# Designing a minibinder against a gammaproteobacterial toxin

The binder covers a mostly helical surface of a toxin from Gammaproteobacteria, together with part of a neighboring strand. The surface mixes hydrophobic side chains with polar and charged ones. The 94-residue binder meets it with an N-terminal loop and its first and fourth helices.

Target sequence: MATKGLVVSPAARDDLAKIYQYGLMEWGEFRSGQYLEKIKSQFWLLVDQINIGVACPDVLPDARKIVVGRHVIFYRQRDDVVQVIRVLHSRQDVHRNLG

Starting binder: EEEEKKMSKKEVQQLFKILEILMDKVIELKKSGGVSKDDVIDIVKSEFSDPNDEDIKKPINDFKKDNGDVNPSFIDRLIKQALRFLWFFLSIVV

Backbone model:
Amino acid sequence: MATKGLVVSPAARDDLAKIYQYGLMEWGEFRSGQYLEKIKSQFWLLVDQINIGVACPDVLPDARKIVVGRHVIFYRQRDDVVQVIRVLHSRQDVHRNLG
Amino acid sequence: EEEEKKMSKKEVQQLFKILEILMDKVIELKKSGGVSKDDVIDIVKSEFSDPNDEDIKKPINDFKKDNGDVNPSFIDRLIKQALRFLWFFLSIVV
């Protein structure tokens, strides 16, 4: 099922900024840019195919998750758009970060 | 050479502080219409108060032409990363 757009929540925007900051310190400019492009590509794939992630209702109602690199994208459909809720490191405690 | 490939914690903190301000500005600008690369460049220039010296021109030209360059000065690197992240950010917001 294709959607018509993408909305990145304020918390997920902060997550992306922190991912970029970490990458600049640990990997350098080139790898950090490549990693952001990988995440962006995954976001737009979700716009085309919202159901490819795994349902995770124990975290949030209607939420799905999918792995990209070292992170997990938590997202859901709102109206015609994919809402990215969080982008968390795969080793982070999901319950602490999502409530 | 790690410092030229990586940014120090202080440098990243300065970049992030600037990016938080600039993200709000580009969101506001996008609501009023389309956003061009020149608009992003203008926004970045407005926040770097060390104006229009030669250290700023190179990363702006690289951004416009998508022509990578290695080992720029620290100011060049901050501007380049701000431009890269803001353009990326615009591609994922409505």

All structures and effects here come from comparing computed models, and none is measured. Each variant alters the working design, meaning the best binder so far, and its changes are kept only where stated. Residues belong to the binder unless marked as the target's.

## 1. Lys5→Phe + Leu15→Val + Ile92→Thr

Lys5 shares a backbone hydrogen bond with target Glu29, Leu15 grazes target Tyr20 and Leu24, and Ile92, in helix 4, rests against target Leu6, Val8, Lys40 and Phe43. In our computational screen, these changes are predicted to weaken binding.

The hydrogen bond disappears, Val15 makes no lasting contact, and Thr92 loses target Leu6 and Val8. Polar threonine may suit that hydrophobic patch poorly, though its effect is not isolated.

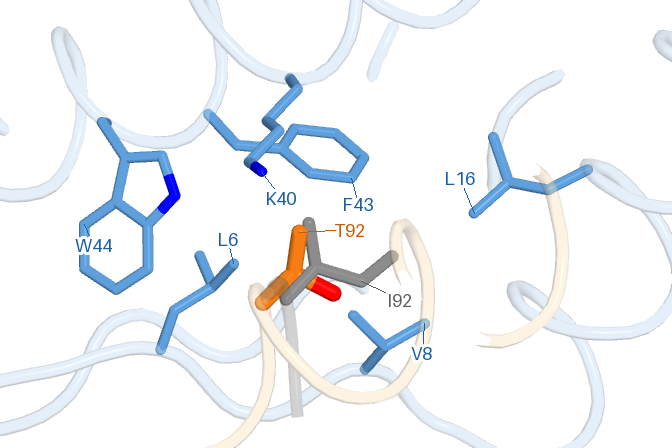
Ile92→Thr, with the old side chain gray, the new one orange, and target residues including Leu6, Val8 and Phe43 blue. In every panel, a dashed line is a polar contact in that particular model; a bond that most other predictions lack is treated as absent in the text.

## 2. Leu15→Tyr

Leu15, in helix 1, lightly brushes target Tyr20 and Leu24. The tyrosine variant is expected to bind less tightly than the working design.

Tyr15 only skims target Leu24, while Lys5 loses its backbone hydrogen bond and Ser91 its packing against target Lys40. The larger ring may disturb the binder's seating.

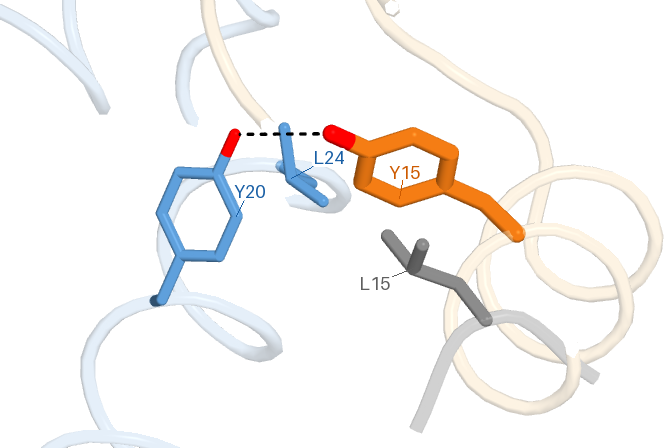
Leu15→Tyr beside target Tyr20 and Leu24.

## 3. Lys9→Arg

Lys9, in helix 1, lies against target Met25. Following the change to arginine, modelled binding is reduced.

Arg9 keeps the same partner and charge, so the contacts do not explain the loss.

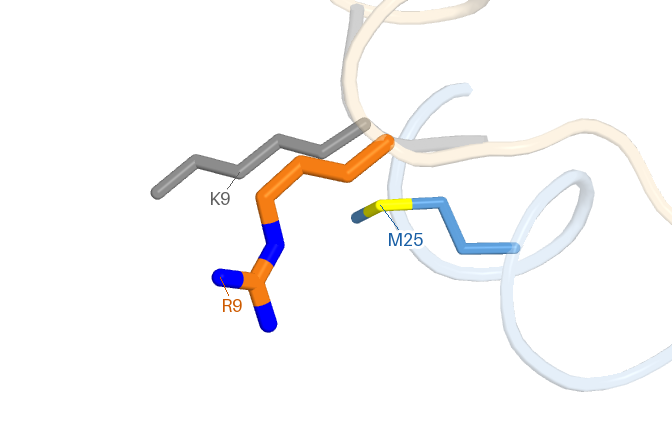
Lys9→Arg beside target Met25.

## 4. Val12→Ala

Val12, in helix 1, sits against target Gln21 and Met25. The predicted effect of alanine on binding is positive, and this becomes the working design.

Ala12 still meets target Met25, and its backbone hydrogen-bonds to target Gln21. Glu4 gains contact with target Gly28, while Lys5 loses its backbone bond. A smaller side chain probably lets the two helices approach more closely.

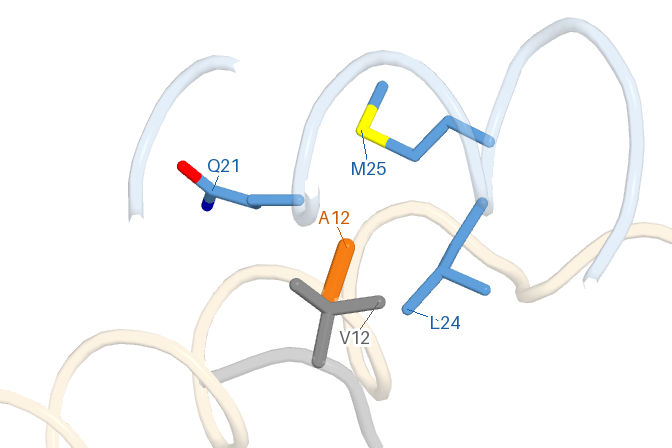
Val12→Ala with target Gln21, Leu24 and Met25.

## 5. Lys6→Asn

Lys6, in the loop, touches target Met25 and Glu26 and hydrogen-bonds to the latter's backbone. Asparagine is predicted to leave binding about unchanged.

Asn6 bonds to the backbone of target Met25, Glu26 and Gly28, but packing against the last two is lost, by residues 6 and 4 respectively. Gains and losses may cancel.

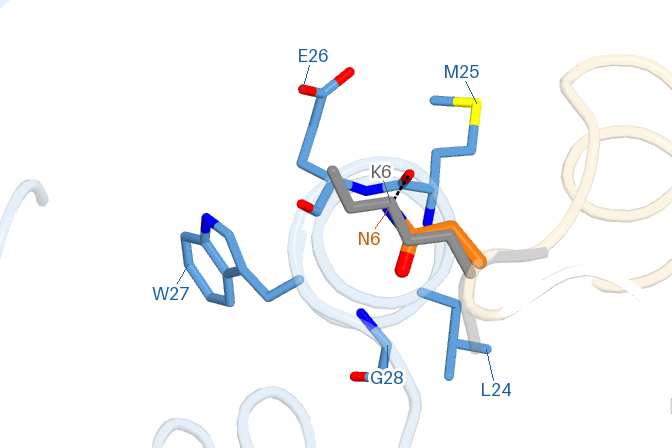
Lys6→Asn with target Met25, Glu26 and Gly28.

## 6. Ile92→Arg

Ile92 nestles against target Val8, Lys40 and Phe43. The arginine variant is computed to bind far less tightly than the working design.

Arg92 leaves these partners for target Trp44, and a new salt bridge between Arg77 and target Glu29 does not compensate. A long, positive side chain likely fits badly on a hydrophobic patch bordered by lysine.

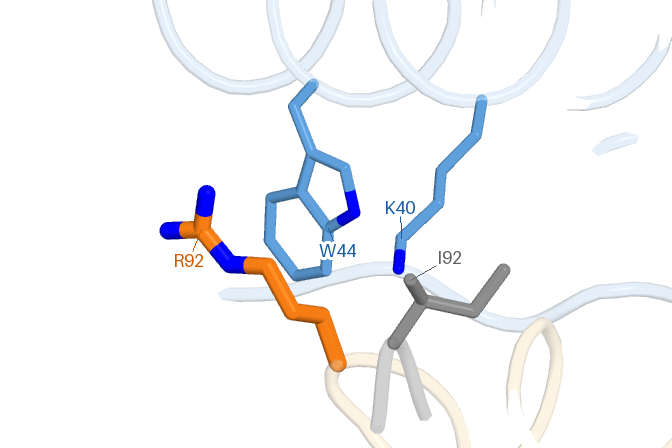
Ile92→Arg near target Lys40 and Trp44, with the old binder laid onto the new pose.

## 7. Lys5→Ser + Lys6→Ile

Lys5 grazes target Gly28 and Glu29, while Lys6 engages target Met25 and Glu26. Following both changes, predicted binding is reduced.

Ser5 has no stable partner, Ile6 keeps only target Met25, and Gln81 loses its hydrogen bond to target Glu29. Isoleucine's side chain cannot hydrogen-bond to the target backbone, which may contribute.

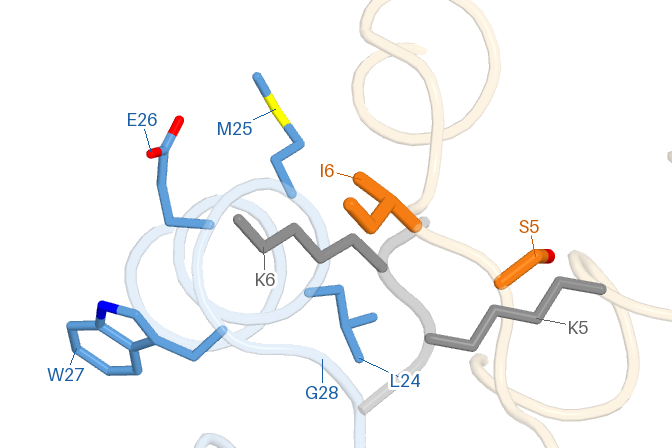
Lys5→Ser + Lys6→Ile with target Met25, Glu26 and Gly28.

## 8. Gln81→Trp

Gln81, in helix 4, hydrogen-bonds to target Tyr20 and Glu29 and touches target Leu24. The computed effect of tryptophan on binding is negative.

Trp81 lies against target Leu24 and Glu29 but forms neither hydrogen bond, and Phe85 loses target Leu36. Added bulk seems a poor substitute for well-placed polar groups.

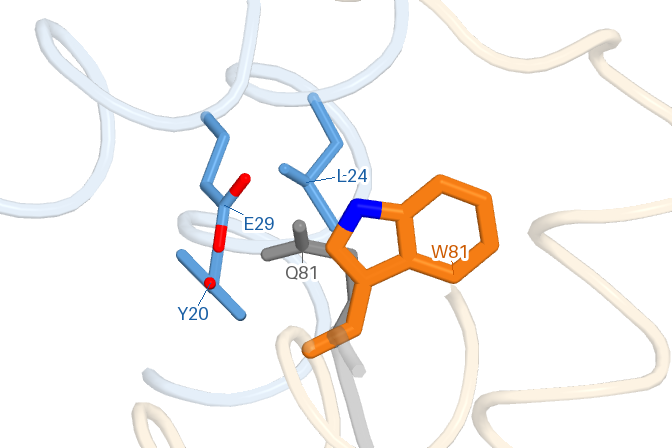
Gln81→Trp with target Tyr20, Leu24 and Glu29.

## 9. Phe85→Val + Phe88→Ile + Ser91→Ala

Along helix 4, Phe85 covers target Leu16, Ala17, Tyr20 and Leu36, Phe88 covers target Leu36 and Lys40, and Ser91 hydrogen-bonds to that lysine. Together, the changes are predicted to weaken binding.

The binder shifts. Val85 retains only target Tyr20, Ile88 meets target Leu16 and Leu36, and Ala91 lacks the hydrogen bond. The smaller side chains probably fill this surface less well, but no single change can be blamed.

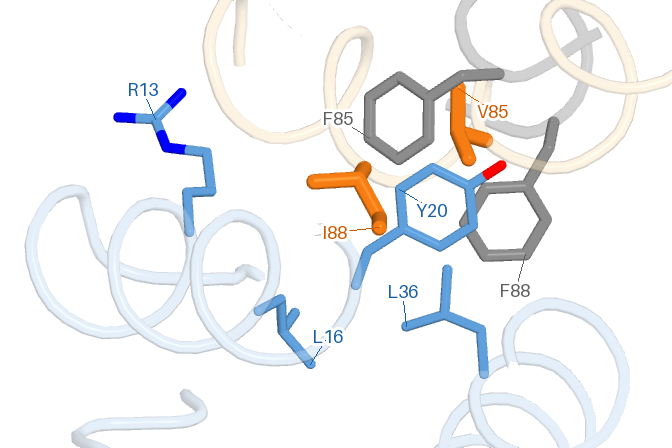
Phe85→Val + Phe88→Ile near target Leu16, Tyr20 and Leu36, with the old binder laid onto the new pose.

## 10. Lys6→Arg + Leu19→Gln + Lys80→Arg

Lys6 engages target Met25 and Glu26, Leu19 brushes target Ala17, and Lys80 forms a salt bridge with target Glu29. This variant is expected to bind much less tightly than the working design.

Arg80 keeps the bridge and Gln19 hydrogen-bonds to target Gln21, but Arg6 disengages and Gln81 loses its bond to target Tyr20. Those losses may outweigh the gains, although the three effects cannot be separated.

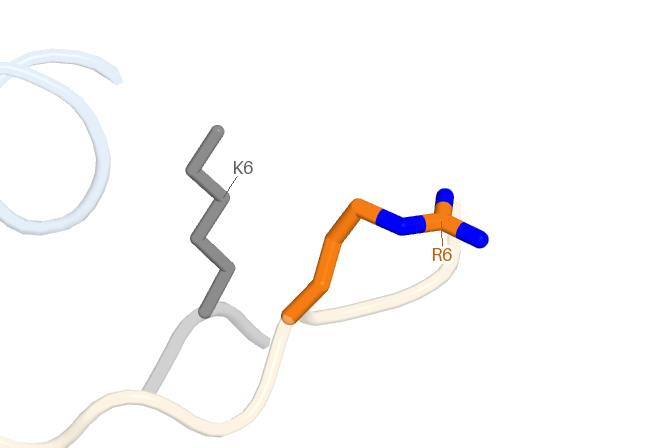
Lys6→Arg, with the old binder laid onto the new pose and no target residue near enough to draw.

## 11. Met7→Phe

Met7, in the loop, leans on target Leu24 and shares a backbone hydrogen bond with it. Following the change to phenylalanine, modelled binding is essentially unaltered.

Phe7 keeps both interactions and also reaches target Glu29. The backbone bond may matter more than the side chain's shape.

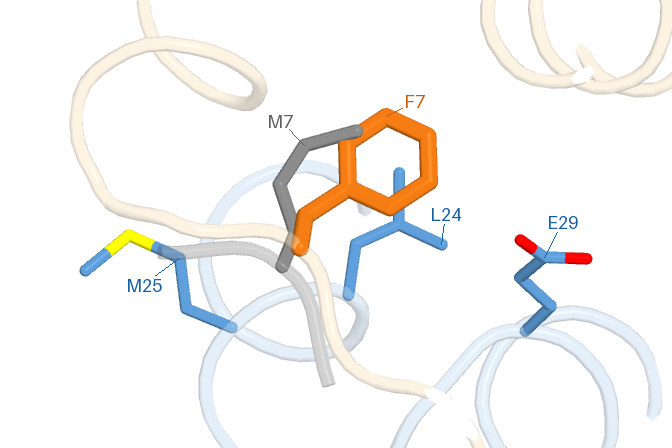
Met7→Phe with target Leu24, Met25 and Glu29.

## 12. Met7→Ile

Met7 again starts with its side chain and backbone engaging target Leu24. The predicted effect of isoleucine on binding is neutral.

Ile7 preserves these contacts and adds target Met25, suggesting that the position accepts several hydrophobic shapes.

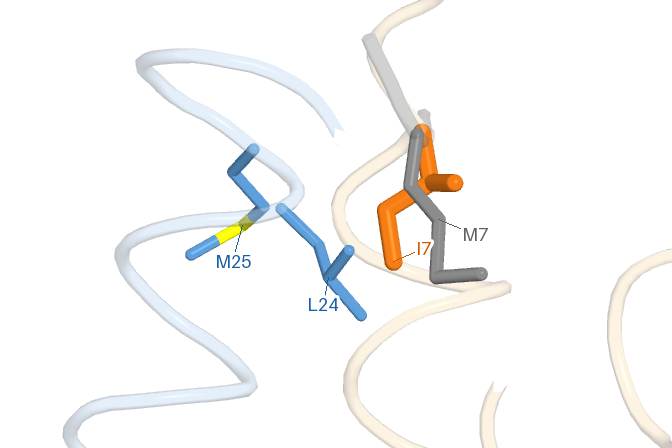
Met7→Ile with target Leu24 and Met25.

## 13. Phe16→Ala + Phe88→Gly

Phe16, in helix 1, spans target Ala17, Lys18 and Gln21, while Phe88 covers target Leu36 and Lys40. In the screen, the pair is predicted to weaken binding greatly.

The model cannot place the binder reliably, so the new contacts are unknown. Removing both rings likely strips packing from two helices, and glycine may also destabilize helix 4.

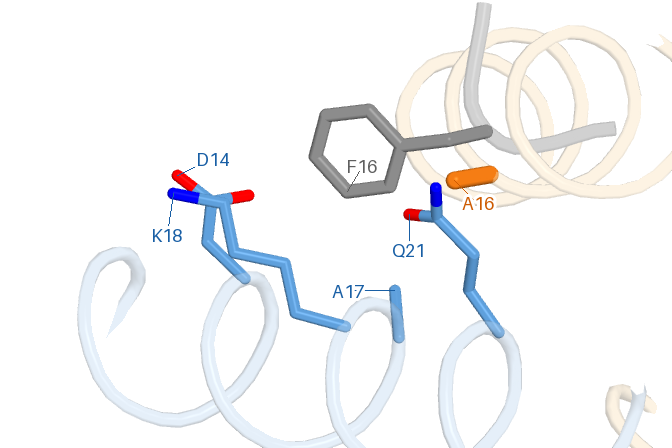
Phe16→Ala with target Asp14, Ala17, Lys18 and Gln21.

## 14. Glu4→Asn + Glu20→Gln

Glu4, in the loop, touches target Gly28 and Phe30 and hydrogen-bonds to the backbone of target Phe30 and Arg31. Glu20, in helix 1, has no lasting partner. The variant is predicted to bind more tightly than the working design and replaces it.

Asn4 only skims target residues 27–31, and Gln20 grazes target Asp14. These faint contacts do not explain the gain, though removing two negative charges might ease repulsion from target Asp14 and Glu29.

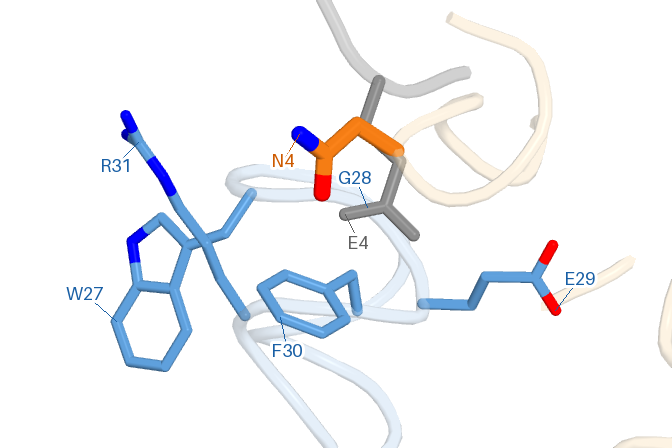
Glu4→Asn beside target Trp27 through Arg31.

## 15. Phe88→Lys

Phe88 now rests on target Leu16, Leu36 and Lys40. Following the change to lysine, computed binding is sharply reduced.

Lys88 keeps only target Leu36 of these and forms a salt bridge with target Glu37. The charge pair apparently cannot replace the ring's broad nonpolar contact.

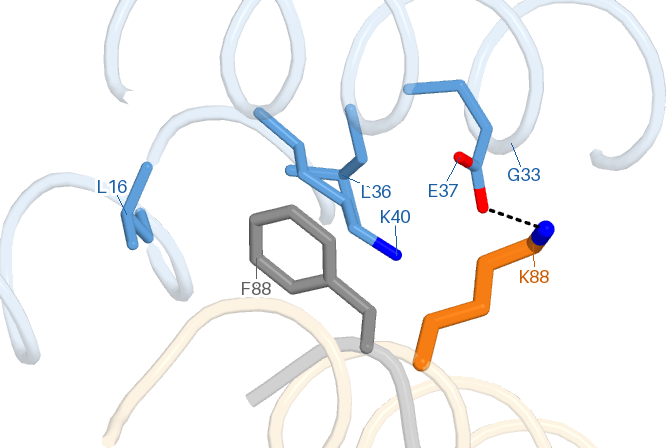
Phe88→Lys with target Leu16, Leu36, Glu37 and Lys40.

## 16. Phe85→Tyr

Phe85 sits among target Leu16, Ala17, Tyr20 and Leu36. The modelled effect of tyrosine on binding is strongly negative.

Tyr85 keeps all four partners and adds a hydrogen bond to the backbone of target Ala17, so the contacts leave the drop unexplained. Burying the hydroxyl may crowd the site or cost favorable interactions with water.

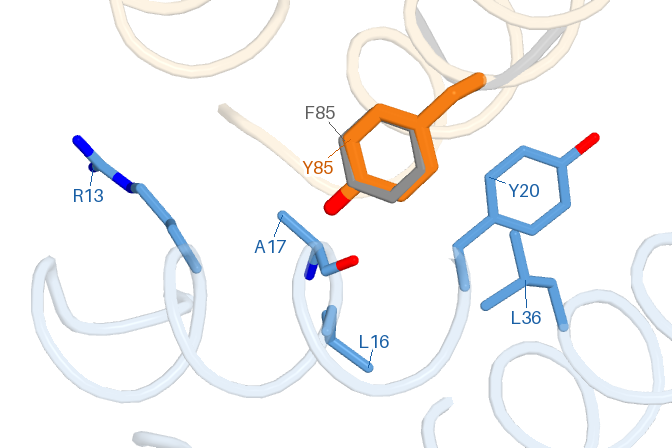
Phe85→Tyr with target Leu16, Ala17, Tyr20 and Leu36.

## 17. Asp53→Asn + Ile92→Val + Val94→Asn

Asp53, in a loop, makes no stable contact, Ile92 meets target Leu6, Val8, Lys40 and Phe43, and terminal Val94 brushes target Leu6. The changes are predicted to strengthen binding, and all three enter the working design.

Val92 keeps all four partners, while neither asparagine engages the target steadily. Valine plausibly preserves the hydrophobic fit, but the contacts do not reveal which change helps.

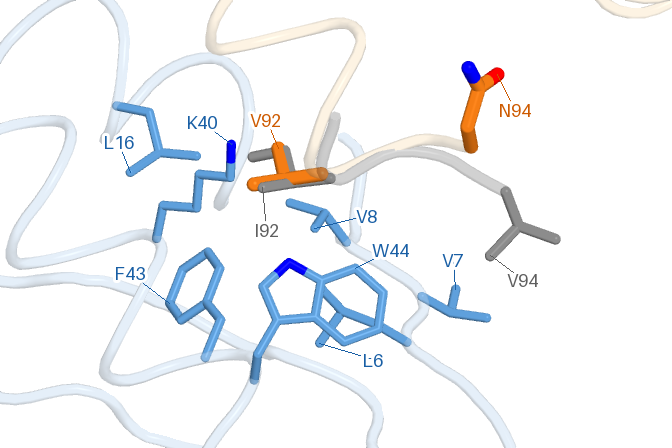
Ile92→Val + Val94→Asn with target Leu6, Val8, Lys40 and Phe43.

## The resulting design

The best design is variant 17, which carries Glu4→Asn + Val12→Ala + Glu20→Gln + Asp53→Asn + Ile92→Val + Val94→Asn. It is predicted to bind far better than the starting binder, with a confidently modelled interface. Of its changes, only Val12→Ala is tested alone.

Final binder: EEENKKMSKKEAQQLFKILQILMDKVIELKKSGGVSKDDVIDIVKSEFSDPNNEDIKKPINDFKKDNGDVNPSFIDRLIKQALRFLWFFLSVVN

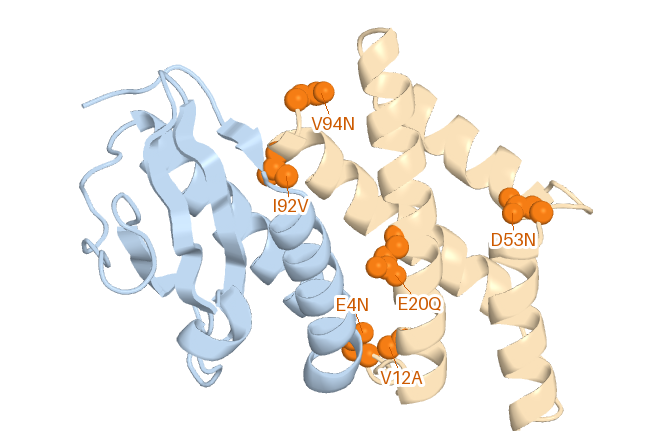
The final complex, with the target pale blue, the binder pale orange, and side chains that differ from the start as orange spheres.

## What this target wants from a binder

The predictions favor a hydrophobic face on helix 4. Phe85 covers target Leu16, Ala17 and Tyr20, and Phe88 covers target Leu16, Leu36 and Lys40. Position 92 suits valine or isoleucine against target Leu6, Val8 and Phe43. Beside this face, Gln81 hydrogen-bonds to target Tyr20 and Glu29, while Arg77 and Lys80 pair with that glutamate.

On helix 1, the models favor small alanine at 12, lysine over arginine at 9, and leucine over tyrosine at 15. Phe16 supplies broad packing, though its contribution is not isolated. In the loop, position 6 accepts lysine or asparagine, both of which hydrogen-bond to the target backbone. Position 7 accepts methionine, phenylalanine or isoleucine. Neutral amides at 4, 20 and 53 are favored only as parts of combinations.

The predictions argue against positive charge at 88 or 92, a hydroxyl on the ring at 85, tryptophan at 81, and shrinking several interface phenylalanines together. At 85 and 88, they favor nonpolar packing over an extra hydrogen bond or salt bridge.